# Side-chain swaps in a nanobody against an Ignisphaera DUF2283 protein

The target, a DUF2283 domain-containing protein from Ignisphaera: MSESVEREARRQLVVYLDELEHAFIRYDEISDTLYINLSNEEADETLLLENNIIVHVKNNRIIGLTILDLLRRVKEA

The starting nanobody: QVQLQESGGGLVQAGGSLRLSCAGSGRTSSITVMAWFRQAPGKEREFVSSINWKSGSTVYRDSVKGRFTIARDNAANAVYLQMNSLKPEDTAVYYCAAIFGSPFGLYWGQGTQVTVSS

Modelled complex:
């Protein structure tokens, strides 16, 4: 199958700037995980990307991000 | 709170099979995705497979597609990873993860070692 590029790589999602502007950001030191909450709605889709970013989606709109291994990745970059 | 307990790891010869299990307890009704990650020595933890808890939709890392199968058992409140045609490069500690969709959160199990010998 060719191209694959894939479903996540080619997919377009929407971000509302007012939600981004008021996003709640929390870092969990124990798990080295960053949570960015743009909305309190329940996600209807959760996308786990190969670079350890998790995208929480509701109706094709990004409502949250979870970034695994944040400091480990920064130190190694 | 959710507690995750993995089991089923071990030593197996290349070409062999293992079945990992991950049992959840505690506040499991808010889980939206269950996933398996793995980490080999000296490497970053990497996604292996996930299953949407409500729809049953599955996702696999390309390198395991066709060899690994993730499944859930609602009655046992558990998720499984059937690993077939194992290769030495599958050697890693395998972690179960529970992902919450509101508020967003993530819980890890303690990990189970899988070692594939040639």

The site is mostly strands, which present target Tyr35, Thr46, Leu48, Ile54, His56, Ile63 and Leu68, flanked by an acidic loop from Ser39 to Ala43. The nanobody lays CDR3 across this surface, while its framework residues Phe37, Phe47 and Trp108 cover the two leucines.

Nothing here was measured: every structure and outcome comes from computational prediction. Numbering is sequential along each chain, not by an antibody scheme. Each mutant is compared with the working design, the best so far.

## Gly101Tyr

Gly101, in the nanobody's CDR3, only grazes target Glu41, Glu42 and Ala43. With tyrosine here, predicted affinity falls. The mutant has no reliable docked position, perhaps because a ring cannot fit where glycine lies against the target loop.

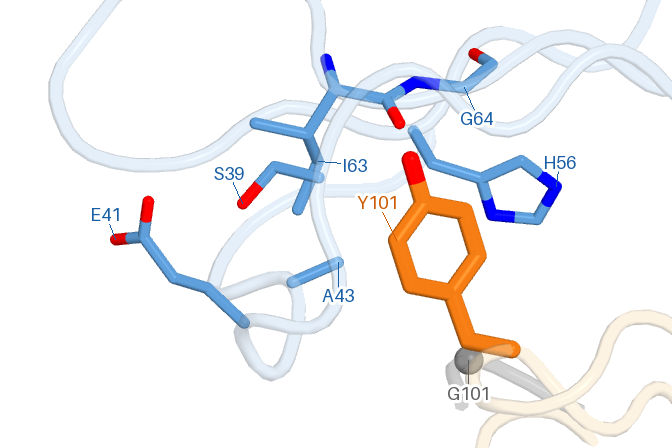
Gly101Tyr near target Glu41, Ala43 and His56, with the old side chain gray, the new one orange and target residues blue. The close-ups each come from a single predicted structure, whose polar contacts are dashed; the description keeps to bonds found in a majority of the models.

## Thr32Ile

In CDR1, Thr32 brushes target Glu42 and Thr46. The swap is a predicted loss, and the binding mode becomes uncertain. Trading a hydroxyl for more hydrocarbon may suit these polar neighbors poorly.

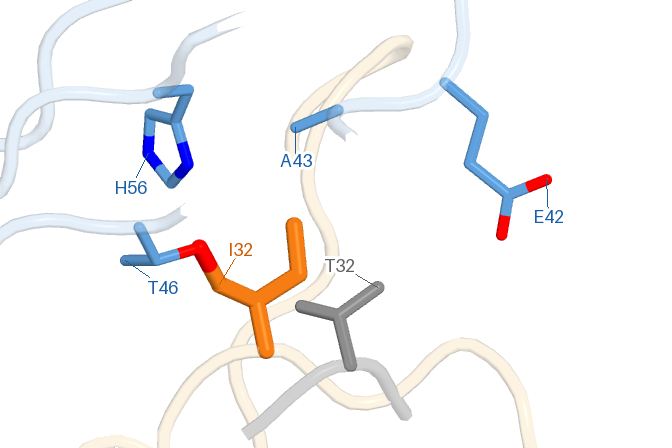
Thr32Ile with target Glu42, Ala43 and Thr46.

## Ile99Leu

Ile99 of CDR3 rests on target Leu48 and Ile54. Leucine is predicted to destabilize the complex, and no dependable pose emerges. The two side chains are equally large and similarly hydrophobic, so the position of the branch probably matters.

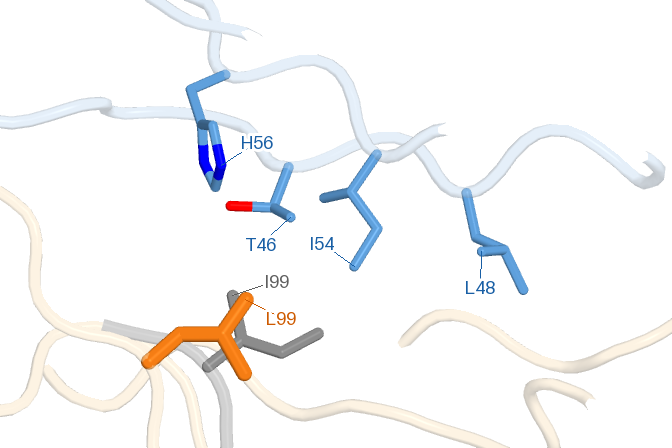
Ile99Leu beside target Thr46, Leu48 and Ile54.

## Ile99Arg

Arginine now replaces the isoleucine that meets target Leu48 and Ile54. Predicted affinity falls sharply. The mutant cannot be placed with confidence; a long, charged side chain is presumably a poor match for this hydrophobic spot.

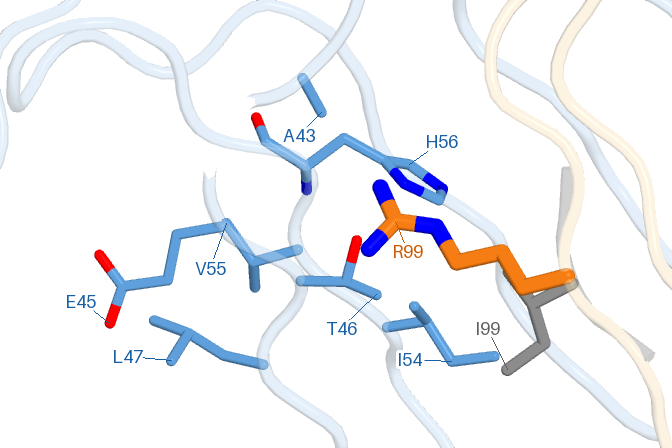
Ile99Arg, laid onto the earlier design's pose, near target Thr46, Ile54 and His56.

## Val33Trp and Ser102Lys

Val33 in CDR1 sits against target Thr46 and Leu48, while Ser102 in CDR3 hydrogen-bonds to the backbone of target Asn40 and leans on Glu42. Together the swaps give a predicted loss. The docking is uncertain, and although either larger side chain could crowd the interface, their effects cannot be separated.

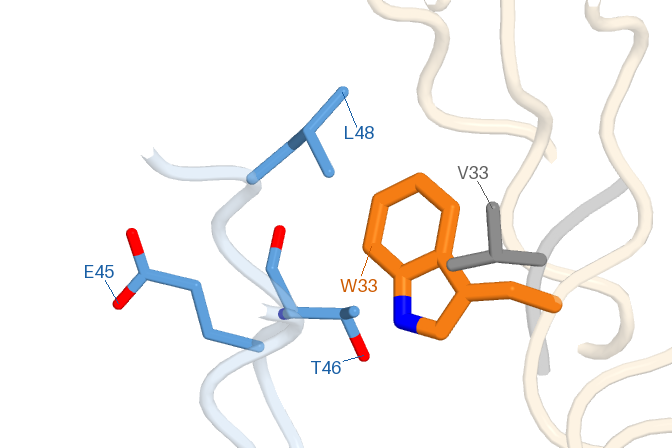
Val33Trp with target Glu45, Thr46 and Leu48.

## Ile99Tyr

This swap brings an aromatic ring to Ile99's contact with target Leu48 and Ile54. It is predicted to destabilize the complex. No convincing pose results, suggesting that the ring fits less well than compact isoleucine.

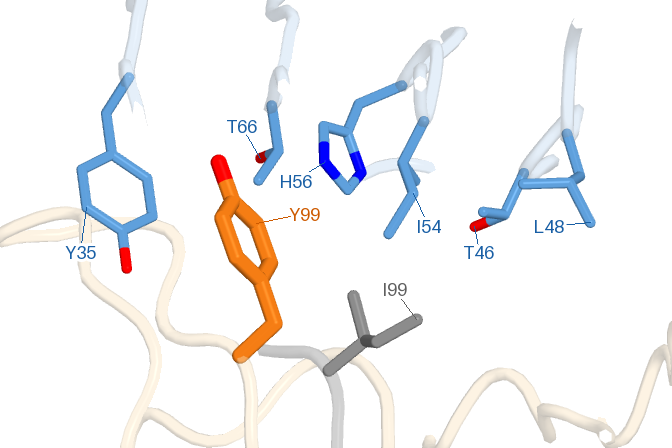
Ile99Tyr among target Leu48, Ile54 and His56.

## Leu106Ile

Leu106 of CDR3 lies against target Tyr35 and hydrogen-bonds to it through the backbone. Predicted affinity rises with isoleucine, and this mutant becomes the working design.

Ile106 keeps the hydrogen bond but now packs against target Leu68. Elsewhere, nanobody Lys54 loses its salt bridge to target Glu42, and Ser102 its bond to target Asn40. A β-branched side chain may favor an extended backbone here while fitting better against the leucine.

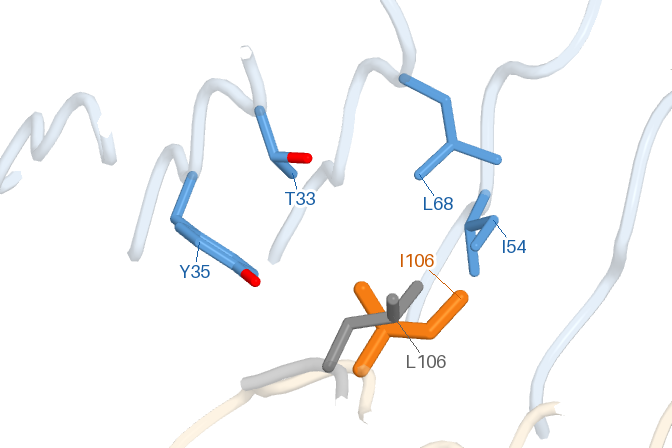
Leu106Ile beside target Tyr35, Ile54 and Leu68.

## Ile99Tyr with Ile106 in place

In the new working design, nanobody Ile99 rests on target Leu48. Tyrosine brings a large predicted loss. Again there is no trustworthy pose, so the swap at 106 does not seem to have made room for a ring.

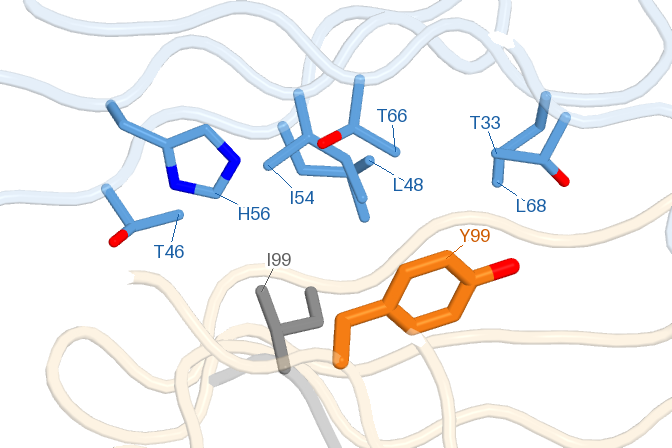
Ile99Tyr near target Leu48, Ile54 and Leu68.

## Ser30Lys

Ser30 in CDR1 makes only glancing contact with target Glu42. Lysine leaves predicted affinity about the same and is not kept. It finds no lasting partner despite the nearby acid, probably because it remains out in solvent.

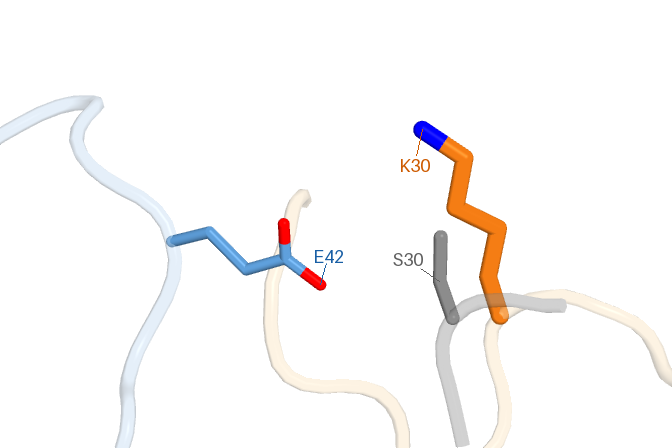
Ser30Lys and target Glu42.

## Ser102Thr

At this stage, nanobody Ser102 simply leans on target Glu42. The threonine swap is predicted to be roughly neutral, so serine stays. Thr102 makes the same contact, and its extra methyl appears to be tolerated without adding anything.

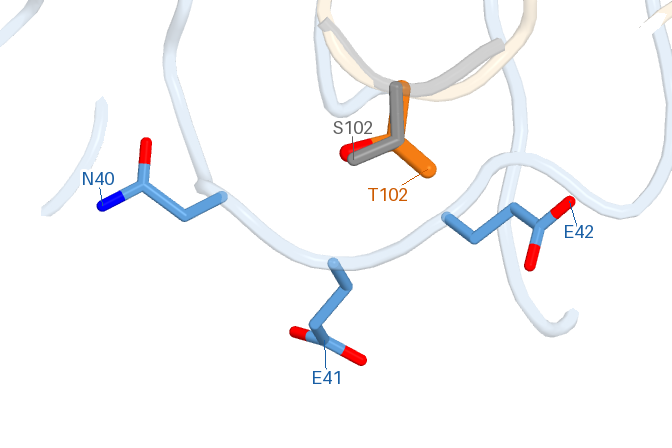
Ser102Thr alongside target Asn40, Glu41 and Glu42.

## Phe100Trp and Gly105Asp

Both CDR3 positions are marginal to the interface: Phe100 skims target His56, and Gly105 skims target Tyr35. The pair gives a predicted gain and is carried forward.

Neither new residue holds a steady contact. Instead, nanobody Glu44 packs and forms a salt bridge with target Arg73, and nanobody Asp62 gains a backbone hydrogen bond with target Glu50. Phe104 loses its bond to target Arg26, and Ile106 its packing on target Leu68. The effect may be indirect, and neither swap can be credited alone.

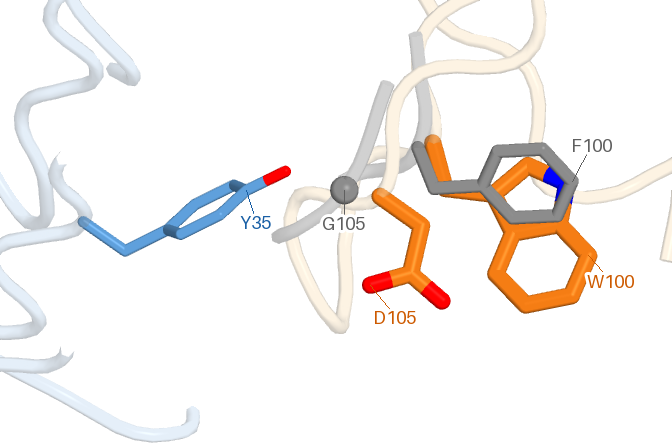
Gly105Asp and Phe100Trp, with target Tyr35.

## Ser102Gly

In this working design, nanobody Ser102 again bonds to the backbone of target Asn40 and lies against Glu42. Removing its side chain is predicted to destabilize the complex. Gly102 hardly reaches Glu42, the Asn40 bond is gone, and nanobody Glu44 lets go of target Arg73. Since threonine was tolerated, a small hydroxyl-bearing side chain probably helps seat the loop.

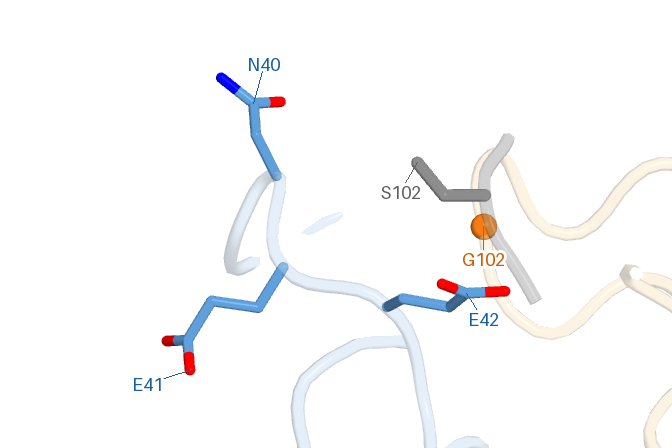
Ser102Gly next to target Asn40, Glu41 and Glu42.

## Trp100Glu

Nanobody Trp100 has no persistent contact with the target. With glutamate, predicted affinity rises, making this the working design.

Glu100 has no steady partner either, but other contacts rearrange. Nanobody Thr32 and Lys54 engage target Glu42, the latter by a salt bridge, and Pro103 gains a backbone hydrogen bond with target Asn37. Lost are the links from Thr32 to target Thr46, Val33 to target Leu48, and Glu44 to target Arg73. An exposed position may suit a charge better than a large ring, though the contacts do not establish the cause.

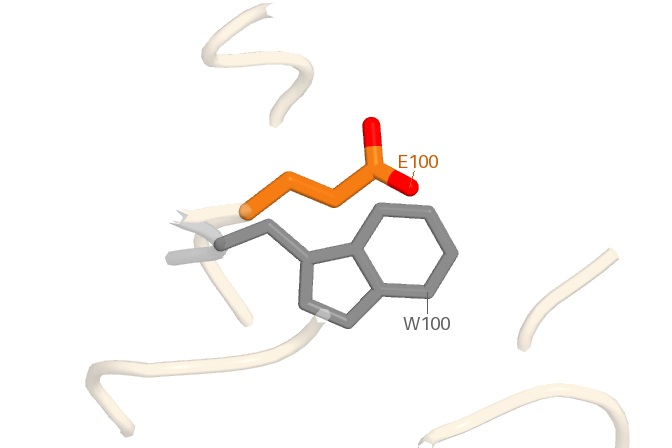
Trp100Glu, with no target residue close enough to be drawn.

## Ile99Tyr with Glu100, Asp105 and Ile106 in place

Nanobody Ile99 now sits on target Thr46 and Leu48. Swapping in tyrosine is predicted to destabilize the complex severely, leaving no well-defined pose. The preference for isoleucine survives the changes around it, which points to a local limit on shape.

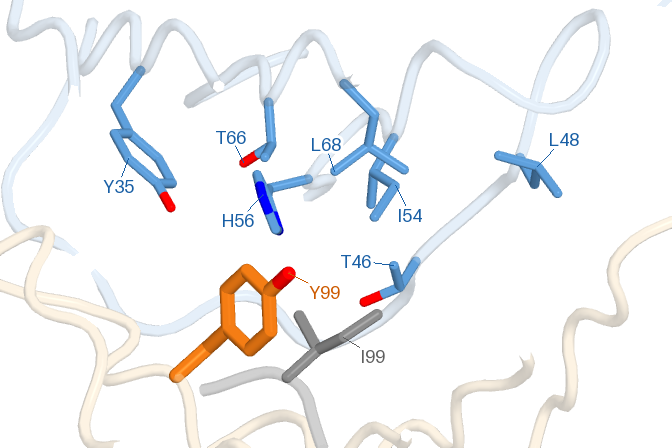
Ile99Tyr among target Thr46, Leu48 and Ile54.

## Ser102Trp and Phe104Pro

Nanobody Ser102 holds target Asn40 and Glu42, while Phe104 nestles against target Asn37, His56, Ile63 and Gly64. The combination is a predicted loss.

Trp102 reaches widely, bonding to the backbone of target Ser39 and Glu41 and packing against Glu41, Glu42, Ala43, His56 and Ile63. Pro104 retains only His56. Nanobody Ser50 and Ile99 pick up target Leu48 and Ile54, respectively, but Thr32 and Lys54 release target Glu42, and Gly101 loses its backbone bond with target Ala43. The tryptophan's new contacts apparently cannot make up for what is given away.

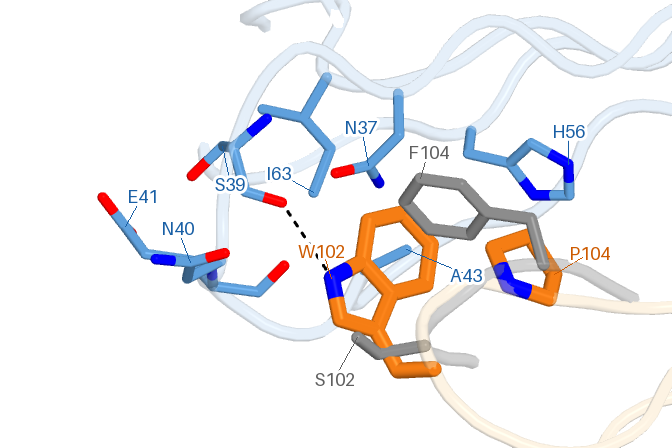
Ser102Trp and Phe104Pro with target Asn37, Ser39, Glu41, His56 and Ile63.

## Phe104Pro

Here proline alone replaces the ring that meets target Asn37, His56, Ile63 and Gly64. Predicted affinity falls. Pro104 touches only His56 and the nanobody shifts: Ile99 moves from target Leu48 to Ile54 and His56, and Glu44 regains target Arg73, while Gly101 and Ser102 lose their bonds to the target loop. Proline probably underfills the ring's place and constrains CDR3, which could also account for the double mutant's result.

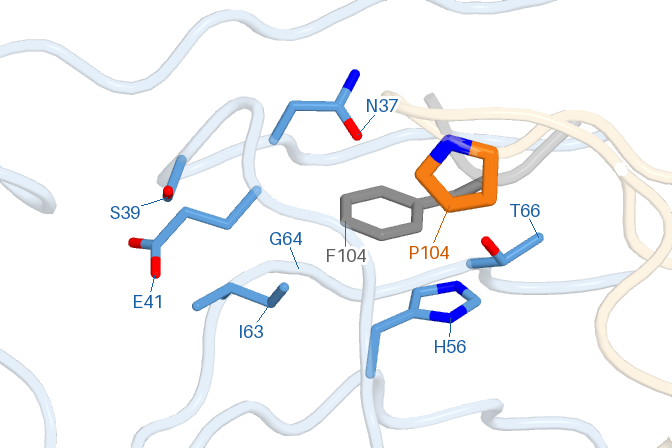
Phe104Pro against target Asn37, His56, Ile63 and Gly64.

## Asn52Asp

The nanobody's Asn52, in CDR2, lightly touches target Asp44. Aspartate makes little predicted difference and is not adopted. It has no steady contact, so the like charges may simply stay apart. Nanobody Ser50 gains packing on target Leu48, while Thr32 loses its contact with target Glu42.

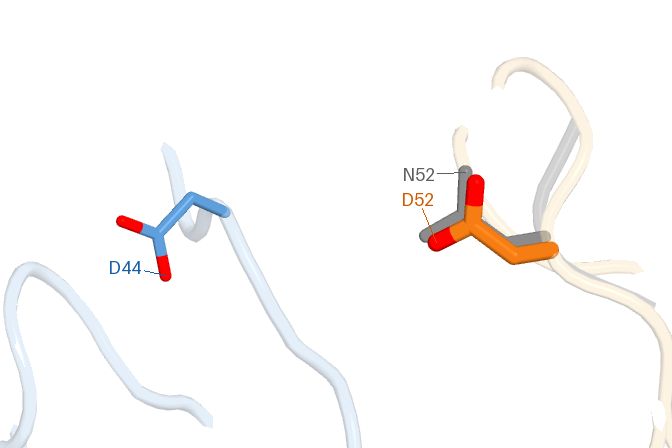
Nanobody Asn52Asp and target Asp44.

## The final design

The best design carries Phe100Glu (by way of tryptophan), Gly105Asp and Leu106Ile, all in CDR3: QVQLQESGGGLVQAGGSLRLSCAGSGRTSSITVMAWFRQAPGKEREFVSSINWKSGSTVYRDSVKGRFTIARDNAANAVYLQMNSLKPEDTAVYYCAAIEGSPFDIYWGQGTQVTVSS

Its predicted gain over the start is large, and its interface is modelled with confidence. In this complex, nanobody Asp105 forms a salt bridge with target Arg26, and Ile106 packs against both target Tyr35 and Leu68.

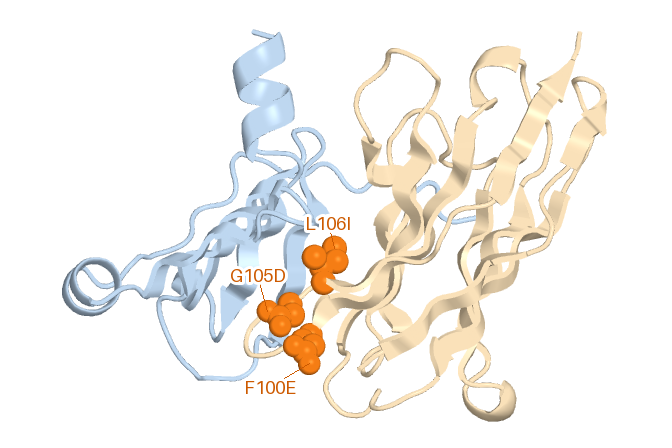
The whole final complex, target pale blue and nanobody pale orange, with side chains that differ from the start as orange spheres.

## What this target wants

The predictions favor closely fitted hydrophobic side chains over the target's strands: isoleucine at 99 on Thr46 and Leu48, phenylalanine at 104 against His56 and Ile63, and isoleucine at 106 on Tyr35 and Leu68. Framework Phe37, Phe47 and Trp108 also cover the target leucines, and Arg45 pairs with target Asp69, though none was varied.

Along the target's acidic loop, they favor small residues: glycine at 101, serine or threonine at 102, and threonine at 32. Glutamate suits position 100 despite having no direct partner, and aspartate at 105 complements target Arg26, although it was never tested alone.

The swaps to avoid, on these predictions, are leucine, arginine or tyrosine at 99, tyrosine at 101, isoleucine at 32, glycine at 102, proline at 104, and tryptophan at 33 combined with lysine at 102.